The binder, a nanobody, covers a surface of helices, strands and loops on an SRPBCC domain-containing protein from Bacteroidota, where phenylalanines lie among polar and charged side chains.

Target sequence: MTTNHFTISFLVPQTPQQVFDAINNVPAWWAEDFKGASHQQGDEFEVRFFTDVHYSRHRLEEVIPAKKIVWVVTDSCLNFLQNKNEWTGTKMVFDILDDGGQTRLVFTHLGLTHEIECFNDCSHGWTQFLLHSLKNYITTGKGNPNVLNKEITDKEELIHSCN

Starting nanobody: EVQLVESGGGLVQPGGSLRLSCAASGFDGFWNHFIGWVRRAPGKGEELVARILPAWGITYYADSVKGRFTISADISKNTAYLQMNSLRVEDTAVYYCARTRHFHRVHTPNTIWGQGTLVTVSS

A model of the two together, with the target as the first chain:
Amino acid sequence: MTTNHFTISFLVPQTPQQVFDAINNVPAWWAEDFKGASHQQGDEFEVRFFTDVHYSRHRLEEVIPAKKIVWVVTDSCLNFLQNKNEWTGTKMVFDILDDGGQTRLVFTHLGLTHEIECFNDCSHGWTQFLLHSLKNYITTGKGNPNVLNKEITDKEELIHSCN
Amino acid sequence: EVQLVESGGGLVQPGGSLRLSCAASGFDGFWNHFIGWVRRAPGKGEELVARILPAWGITYYADSVKGRFTISADISKNTAYLQMNSLRVEDTAVYYCARTRHFHRVHTPNTIWGQGTLVTVSS
């Protein structure tokens, strides 16, 4: 039974290995407030956006060099939602393909469907980060991740697990 | 240089409408910041009126303006808008556009401010 999970793709002239390495360098394109590791199968990492807006923890469930990366969300708190942990259990799938002498990245967020609360907001956010941060990072070496807010001195302001 | 250029203020009668604009320049990733308006009226404190995170489209409104004001962003133009409908005399203030990295805090060393625009609601 097919569902409409969020998906987006783009082409770059860089090699599949270069795309693979870029995706794994999560702080360079997604969030600078990053803890953990994101290079090998079984690695776990967590990210925070905008201090108190988004927290998620991920495990690299599948890693096939230069071909595929799958993250499973093991914990989440999206502070702008009523169902704050709705990312938990969902997956981000990065498929890296040869396409006519270029490399195509196909991103799918399994579980991000029209039926969940954040579909519009989260799809918009993925579109911005993938097309305007990750793609730029791959092609130019410069991403536009969510910046670590060095001004936070009170740990109570940081978002963490809603549990 | 990072700049926020505001426009759209003026004099309007109660019940009228105005649209404020805040055009951002001089930094990458406009979509990846909070943009909003703070207003200041004579004899009153500051009030965070509205804020948007363009990356996700999430918004915040002060209780005093909910249902009357709408904040939006056009990422292609690096511009945020505040549509102000059903204006009241108590909406009279100088409105300052601000870019912040915090959902709730506006006064931080990293906050960038526009020049302010006067909105006067008067019969």
């Amino acid at each position: 039974m097919t569902t409409n999970h969020f998906t987006i793709s783009f082409l770059v002239p860089q090699t599949p290995q270069q795309v693979f390495d870029a995706i794994n360098n999560v702080p360079a394109w997604w969030a600078e407030d990053f803890k953990g590791a994101s290079h090998q199968q079984g690695d776990e990492f967590e990210v925070r956006f905008f201090t108190d807006v988004h927290y998620s923890r991920h495990r690299l469930e599948e890693v096939i060099p230069a071909k595929k990366i799958v993250w499973v969300v093991t914990d989440s708190c999206l502070n702008f939602l009523q169902n704050k942990n709705e990312w938990t259990g969902t997956k981000m799938v990065f498929d890296i393909l040869d396409d006519g002498g270029q490399t195509r990245l196909v991103f799918t967020h399994l579980g991000l469907t029209h039926e969940i609360e954040c579909f519009n907001d989260c799809s918009h956010g993925w579109t911005q980060f993938l097309l305007h941060s990750l793609k730029n990072y791959i092609t130019t070496g410069k991403g536009n991740p969510n910046v670590l807010n060095k001004e936070i001195t009170d740990k109570e302001e940081l978002i963490h697990s809603c549990n | 240089e990072v700049q926020l250029v505001e426009s759209g203020g003026g004099l309007v009668q109660p019940g009228g409408s105005l649209r404020l604009s805040c055009a951002a320049s001089g930094f990458d990733g406009f979509w990846n910041h909070f943009i909003g308006w703070v207003r200041r009226a004579p004899g009153k404190g500051e009030e965070l009126v509205a804020r948007i995170l363009p990356a996700w489209g999430i918004t915040y409104y002060a209780d005093s303006v909910k249902g009357r004001f709408t904040i939006s962003a056009d990422i292609s133009k690096n511009t945020a808008y505040l549509q102000m409908n059903s204006l009241r005399v108590e909406d009279t203030a100088v409105y300052y556009c601000a870019r912040t990295r915090h959902f709730h805090r506006v006064h931080t060393p990293n906050t960038i401010w526009g020049q302010g625009t006067l909105v006067t609601v008067s019969s």

All structures are computed, and every effect described rests on a model's assessment of the predicted interface rather than on measurement. Residues are numbered sequentially along each chain, not by an antibody scheme. Edits are always to the binder, whose binding loops are CDR1, CDR2 and CDR3, and each round is built on and compared with the best design so far.

## Round 1: Trp31 and Ala55

What does Trp31→Tyr/Ala55→Thr do? In CDR1, Trp31 rests against the target's Gln128, Phe129, His132 and Asn144, while Ala55 in CDR2 shares a backbone hydrogen bond with target Gly125.

Result: The pair is predicted to weaken binding, so the starting design stays. The variant cannot be placed reliably on the target, and neither edit can be singled out.

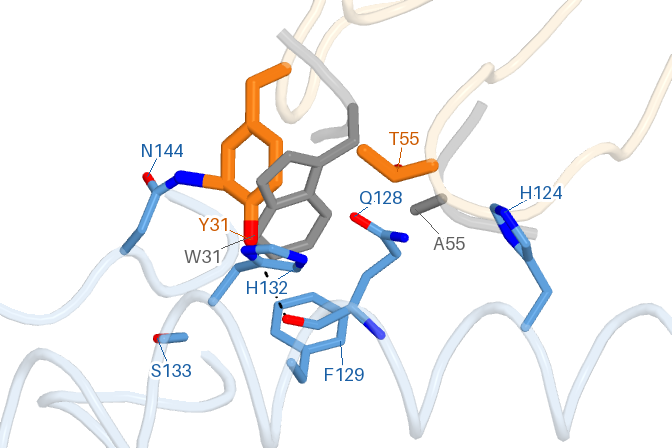
Trp31→Tyr/Ala55→Thr near target Gln128, Phe129 and His132, with old side chains in gray, new ones in orange and target residues in blue. Here and below, any dashes link polar atoms that lie close in one sampled model; the text follows the consensus of the predictions, so the two can differ.

## Round 2: Trp31 and Trp56

How does Trp31→Lys/Trp56→Phe fare? Trp31 lies on the patch around target Phe129, and Trp56 in CDR2 contacts the target's Phe49, Phe50, Val53, His54, Phe80 and Gly125.

Result: This is computed to be highly unfavorable and is dropped. No dependable structure emerges, but a flexible charged chain and a smaller ring may cover these aromatic patches poorly.

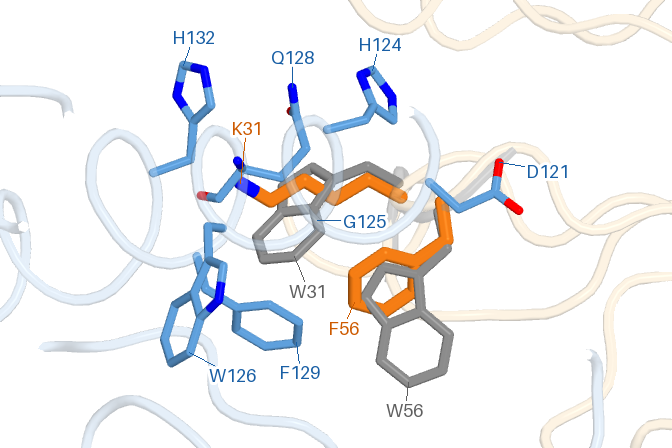
Trp31→Lys/Trp56→Phe, laid onto the earlier design's pose, with target Gly125, Phe129 and His132.

## Round 3: Gly29

What follows from Gly29→Asp, at a CDR1 position that only grazes target Asn144?

Result: The edit is expected to reduce affinity, and the starting design stands. The modelled arrangement is too uncertain to show why.

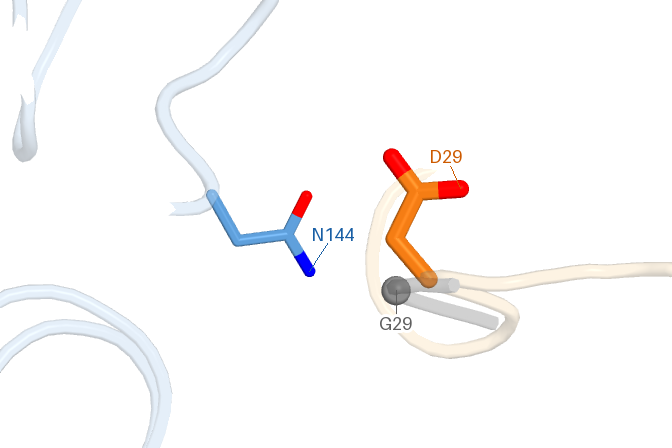
Gly29→Asp beside target Asn144.

## Round 4: Phe103

Phe103 in CDR3 leans on target Val53. What happens with Phe103→Arg?

Result: The edit is predicted to strengthen binding greatly and is carried forward. Arg103 lies against target Asp52 and forms a salt bridge with it. Elsewhere, binder Asn32 gains a hydrogen bond to target Asn144, and binder Trp56 loses contact with target Gly125. The likely benefit is that arginine pairs with an acidic loop residue whose charge phenylalanine cannot complement.

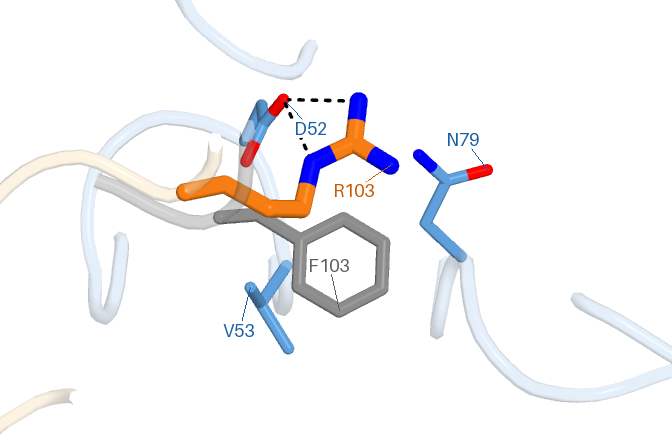
Phe103→Arg with target Asp52, Val53 and Asn79.

## Round 5: Ala55

Ala55 meets target Gly125 through a backbone hydrogen bond. What is the effect of Ala55→Val?

Result: Valine is computed to be favorable and joins the best design so far. It keeps that bond, adds one from its backbone to target His124, and nestles among the target's Phe50, Gly125, Gln128 and Phe129. Filling this partly hydrophobic space probably outweighs the losses: binder Asp28's salt bridge to target Lys142, and hydrogen bonds from binder Asn32 and Pro54 to target Asn146 and His124, respectively.

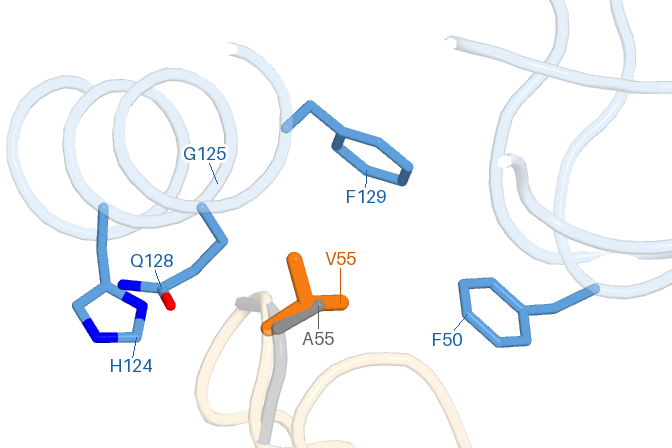
Ala55→Val among target Phe50, His124, Gly125, Gln128 and Phe129.

## Round 6: Pro109

Does Pro109→Ala make a difference, where the CDR3 proline just brushes target Glu151?

Result: Alanine is predicted to be tolerated, with about the same binding, and is not adopted. Its backbone hydrogen-bonds to Glu151, which may simply replace a bond to water.

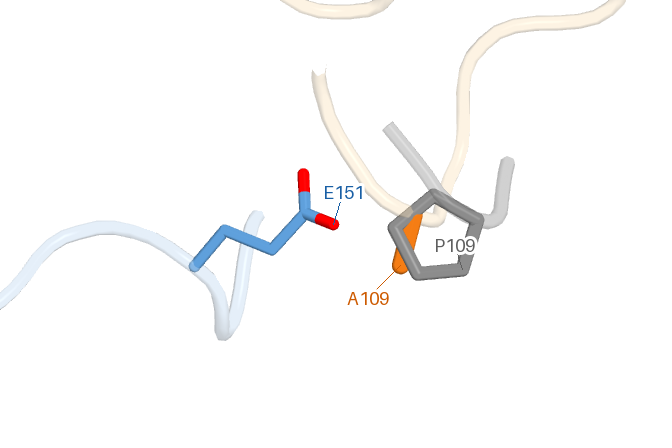
Pro109→Ala next to target Glu151.

## Round 7: Gly29 and Gly57

What comes of Gly29→Asp/Gly57→Asn? Gly29 has only faint contact with target Asn144, and Gly57 in CDR2 has no steady partner on the target.

Result: Together they are expected to enhance affinity, and both are kept. Asp29 settles against Asn144, while Asn57 skims target Asp121. Binder Asp28 regains its salt bridge to target Lys142 and binder Arg101 reaches target Asn149, though binder Asn32 gives up a hydrogen bond to Asn144. Asp29 alone is unfavorable in round 3, so the gain could reflect Asn57, the edits adopted in between, or a combination.

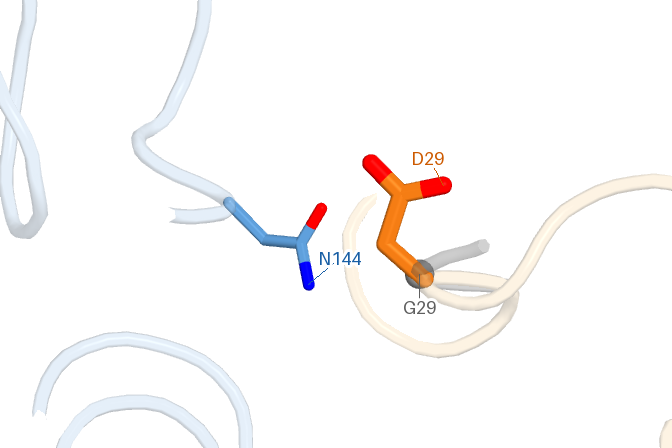
The Gly29→Asp edit with target Asn144.

## Round 8: Arg101

Arg101 in CDR3 lies along the target loop residues Val147 and Asn149. How does Arg101→His compare?

Result: Histidine is predicted to weaken binding, so arginine stays. It touches the same residues, while binder Asn32 gains contact with target Asn146 and binder Val55 parts from target Phe50. That loss may matter, but the contacts offer no clear explanation.

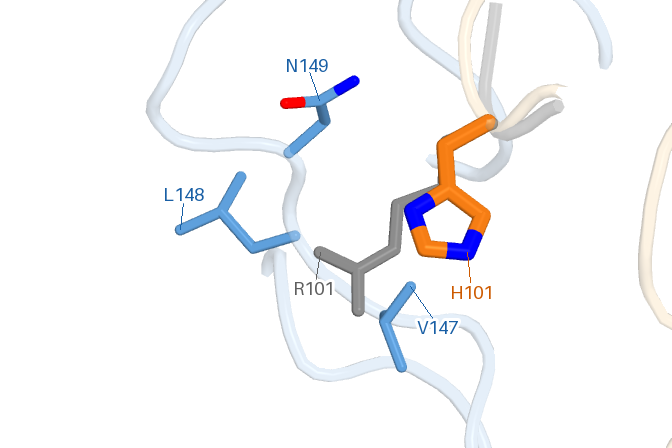
Arg101→His alongside target Val147, Leu148 and Asn149.

## Round 9: Trp31 and Trp56

What if both tryptophans become other aromatics, as in Trp31→Phe/Trp56→Tyr? Trp31 contacts target Gln128, Phe129, His132 and Asn144, and Trp56 contacts target Phe49, Phe50, Val53, His54 and Phe80.

Result: The exchange is computed to be unfavorable and is set aside. Phe31 no longer reaches His132. Tyr56 loses Phe49, although it touches target Gly125 and hydrogen-bonds to His54. Added contacts from binder Asn32, Leu53 and Pro54 do not compensate, suggesting that the larger indole ring matters at one or both sites.

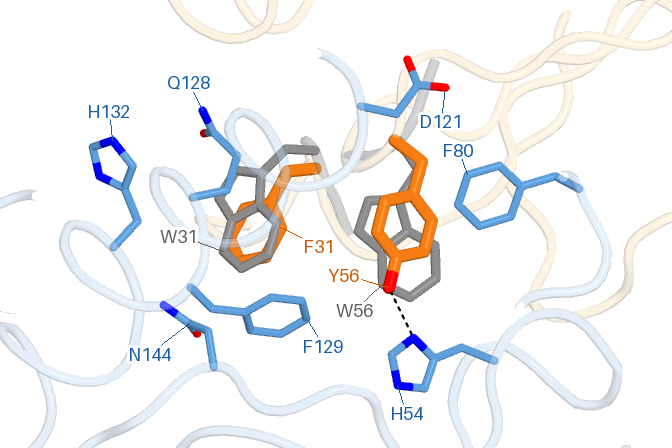
Trp31→Phe/Trp56→Tyr with target His54, Phe80, Phe129 and His132.

## Round 10: Asn32 and Pro109

How does the design respond to Asn32→Tyr/Pro109→Gly? Asn32 in CDR1 sits against target Phe129 and hydrogen-bonds to the backbone of target Asn144 and Pro145. Pro109 scarcely meets target Glu151.

Result: The pair is predicted to be severely damaging and is discarded. With no trustworthy structure, the cause is conjecture: tyrosine may be too bulky for the asparagine's site, and glycine may loosen CDR3.

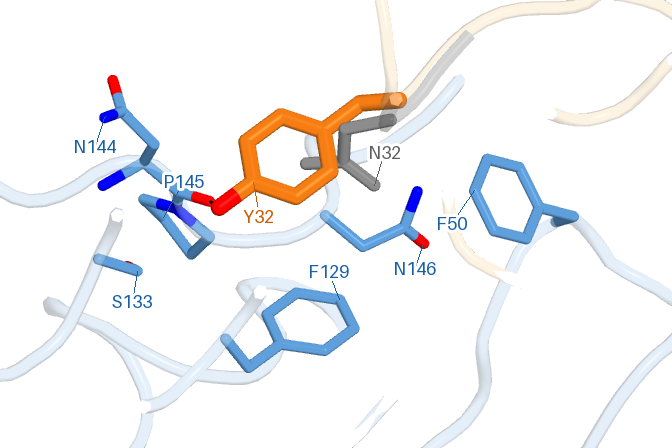
Asn32→Tyr near target Phe50, Phe129, Asn144 and Pro145.

## Round 11: Trp31

What does Trp31→Ser do, where the ring spans target Gln128, Phe129, His132 and Asn144?

Result: Serine is expected to reduce affinity sharply, and tryptophan remains. Ser31 retains only a glancing contact with Gln128. Binder Pro54 gains a backbone hydrogen bond to target His124, but binder Asp28, Val55 and Trp56 lose their respective contacts with target Lys142, Gly125 (the packing) and Phe80. The large ring thus appears both to cover its own patch and to steady the wider interface.

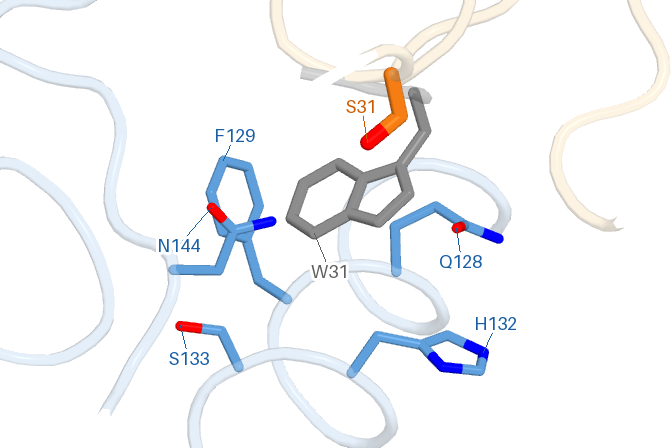
Trp31→Ser facing target Gln128, Phe129, His132 and Asn144.

## Round 12: Pro54

Pro54 in CDR2 lightly touches target His124. What changes with Pro54→Arg?

Result: The edit is computed to be roughly neutral, so proline is retained. Arg54 rests on His124 and hydrogen-bonds to it through backbone and side chain, and binder Asn57 bonds to target Asp121. Binder Val55 loses target Phe50, however, which may cancel these gains.

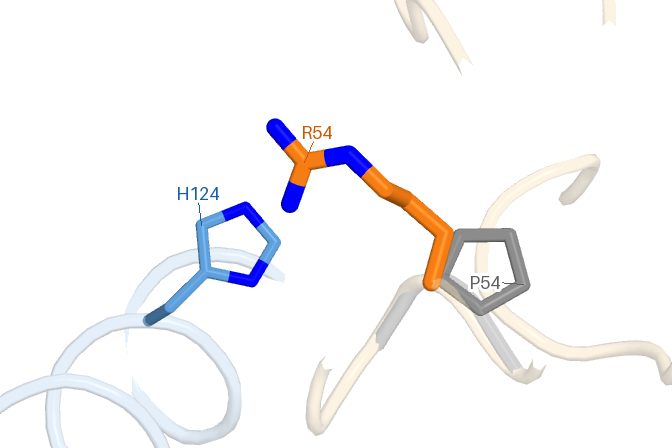
Pro54→Arg beside target His124.

## Round 13: Asn32

What is the effect of Asn32→His, given that the asparagine contacts target Phe129 and the backbone of target Asn144 and Pro145?

Result: Histidine is predicted to weaken binding greatly and is not kept. It hydrogen-bonds to Asn144 but loses Pro145, and lies against target Phe50 instead of Phe129. Binder Asp29 and Arg101 stop packing against target Asn144 and Asn149, although binder Pro54 and Arg101 gain backbone hydrogen bonds. The ring probably cannot reproduce the compact amide's fit to the target loop.

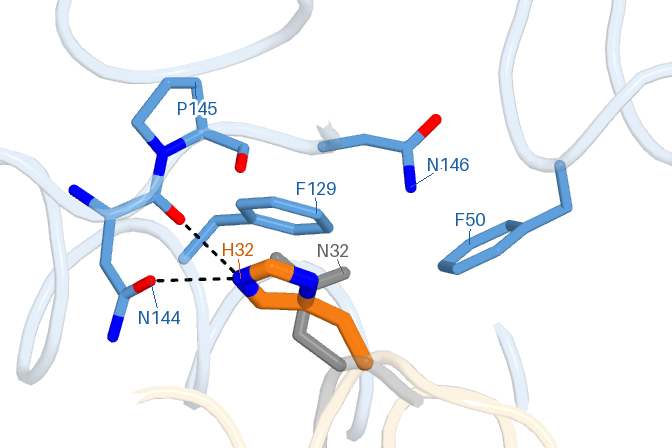
Asn32→His with target Phe50, Phe129, Asn144 and Pro145.

## Round 14: Trp56 and Pro109

Where does Trp56→Tyr/Pro109→Glu lead? Trp56 sits among target Phe49, Phe50, Val53, His54 and Phe80, and Pro109 is in marginal contact with target Glu151.

Result: The combination is expected to reduce affinity and is left behind. Tyr56 again loses Phe49 while touching target Gly125 and hydrogen-bonding to His54, and Glu109 hardly engages Glu151. Reduced aromatic coverage, repulsion between the glutamates, or both could be responsible.

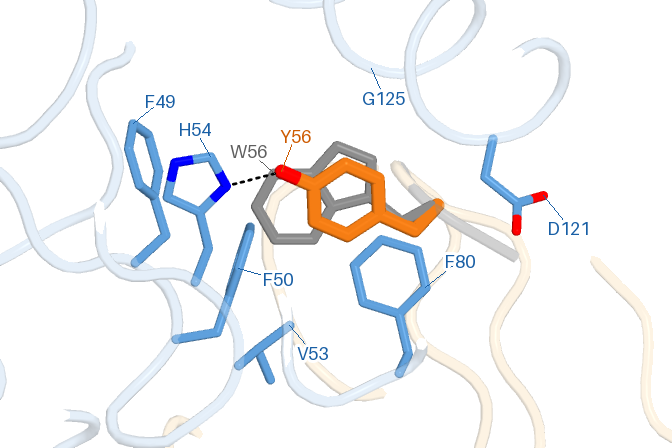
Trp56→Tyr among target Phe49, Phe50, Val53, His54 and Phe80.

## Round 15: Asn32 and His33

What about the adjacent CDR1 edits Asn32→Gln/His33→Pro? Asn32 touches target Phe129 and bonds to the backbone of target Asn144 and Pro145, while His33 grazes target Phe50.

Result: These are computed to be strongly unfavorable, and neither is adopted. Gln32 keeps Phe129 and Asn144 and adds Phe50, but bonds to target Asn146 in place of Pro145. Pro33 has no lasting target contact, and binder Asp29, Val55 and Arg101 each lose some packing. The longer amide may shift the interface, or proline may distort CDR1.

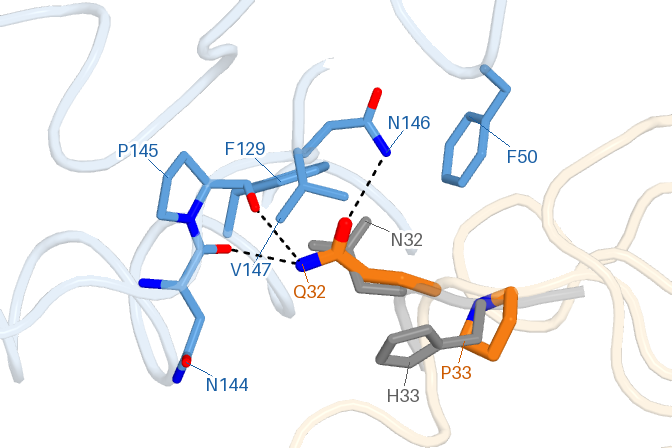
Asn32→Gln/His33→Pro near target Phe50, Phe129, Asn144 and Asn146.

## Round 16: Ile58

Ile58 in CDR2 rests on target Phe80. How does Ile58→Tyr fare?

Result: With binding predicted to be about unchanged, tyrosine is tolerated but not carried forward. It keeps Phe80 and adds target Val53, and CDR3 picks up contacts with target Glu156 and Glu157. These may be offset by the loss of binder Arg103's salt bridge to target Asp52 and binder Val55's backbone bond to target Gly125.

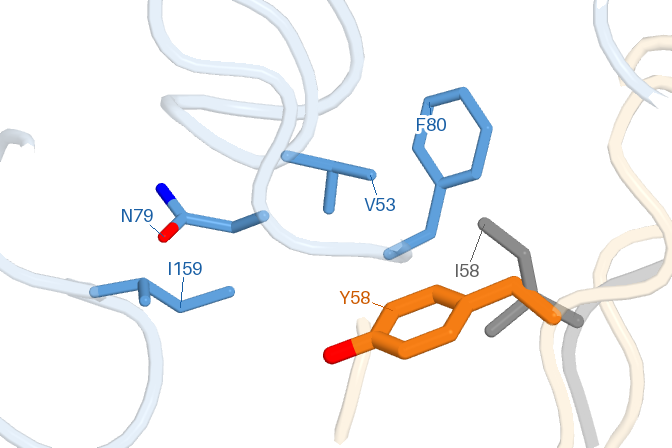
Ile58→Tyr with target Val53, Asn79 and Phe80.

## Round 17: Trp31 and Val55

What happens with Trp31→His/Val55→His? Both old residues touch target Gln128 and Phe129, with Trp31 extending to target His132 and Asn144, and Val55 to target Phe50, His124 and Gly125.

Result: The edits are predicted to be very damaging, leaving the best design so far unchanged. The variant's placement is uncertain, but histidine may be too small and polar at position 31, too bulky at 55, or both.

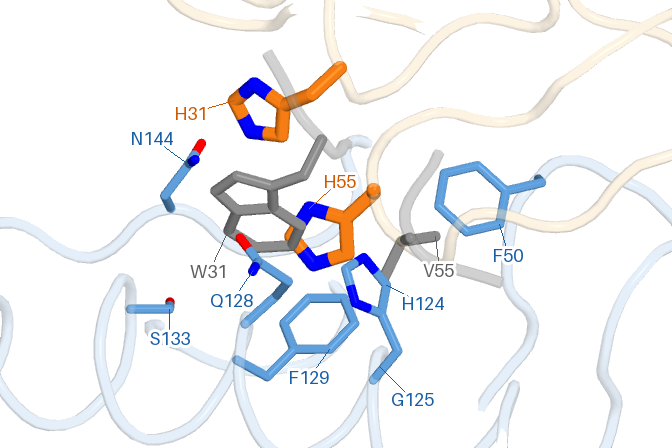
Trp31→His/Val55→His near target Phe50, Gly125, Gln128 and Phe129.

## The resulting design

The best design overall carries Gly29→Asp/Ala55→Val/Gly57→Asn/Phe103→Arg. Its interface is modelled with confidence, and it is predicted to bind far more strongly than the start.

Its sequence: EVQLVESGGGLVQPGGSLRLSCAASGFDDFWNHFIGWVRRAPGKGEELVARILPVWNITYYADSVKGRFTISADISKNTAYLQMNSLRVEDTAVYYCARTRHRHRVHTPNTIWGQGTLVTVSS

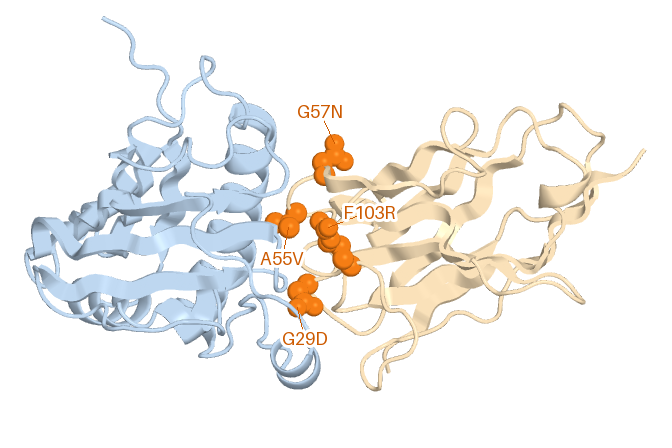
The whole final complex, with the target in pale blue, the binder in pale orange and side chains that differ from the start as orange spheres.

## What does this target want from a binder?

The predictions favor a hydrophobic center: binder Trp31 over target Phe129 and His132, a compact valine at 55 between target Phe50 and Phe129, and binder Trp56 against target Phe49, Phe50 and Phe80. The case for Trp56 is less direct, since it is only replaced alongside other edits. Around that center, they favor a short amide at binder position 32 for the backbone of target Asn144 and Pro145, arginine at 103 to pair with target Asp52, and arginine over histidine at 101. Binder Asp29 and Asn57 are supported only as a pair.

The predictions argue against shrinking the tryptophans or enlarging Asn32. Binder positions 54, 58 and 109 accept arginine, tyrosine and alanine, respectively, without computed benefit, so a new contact is best weighed against what the rest of the interface gives up.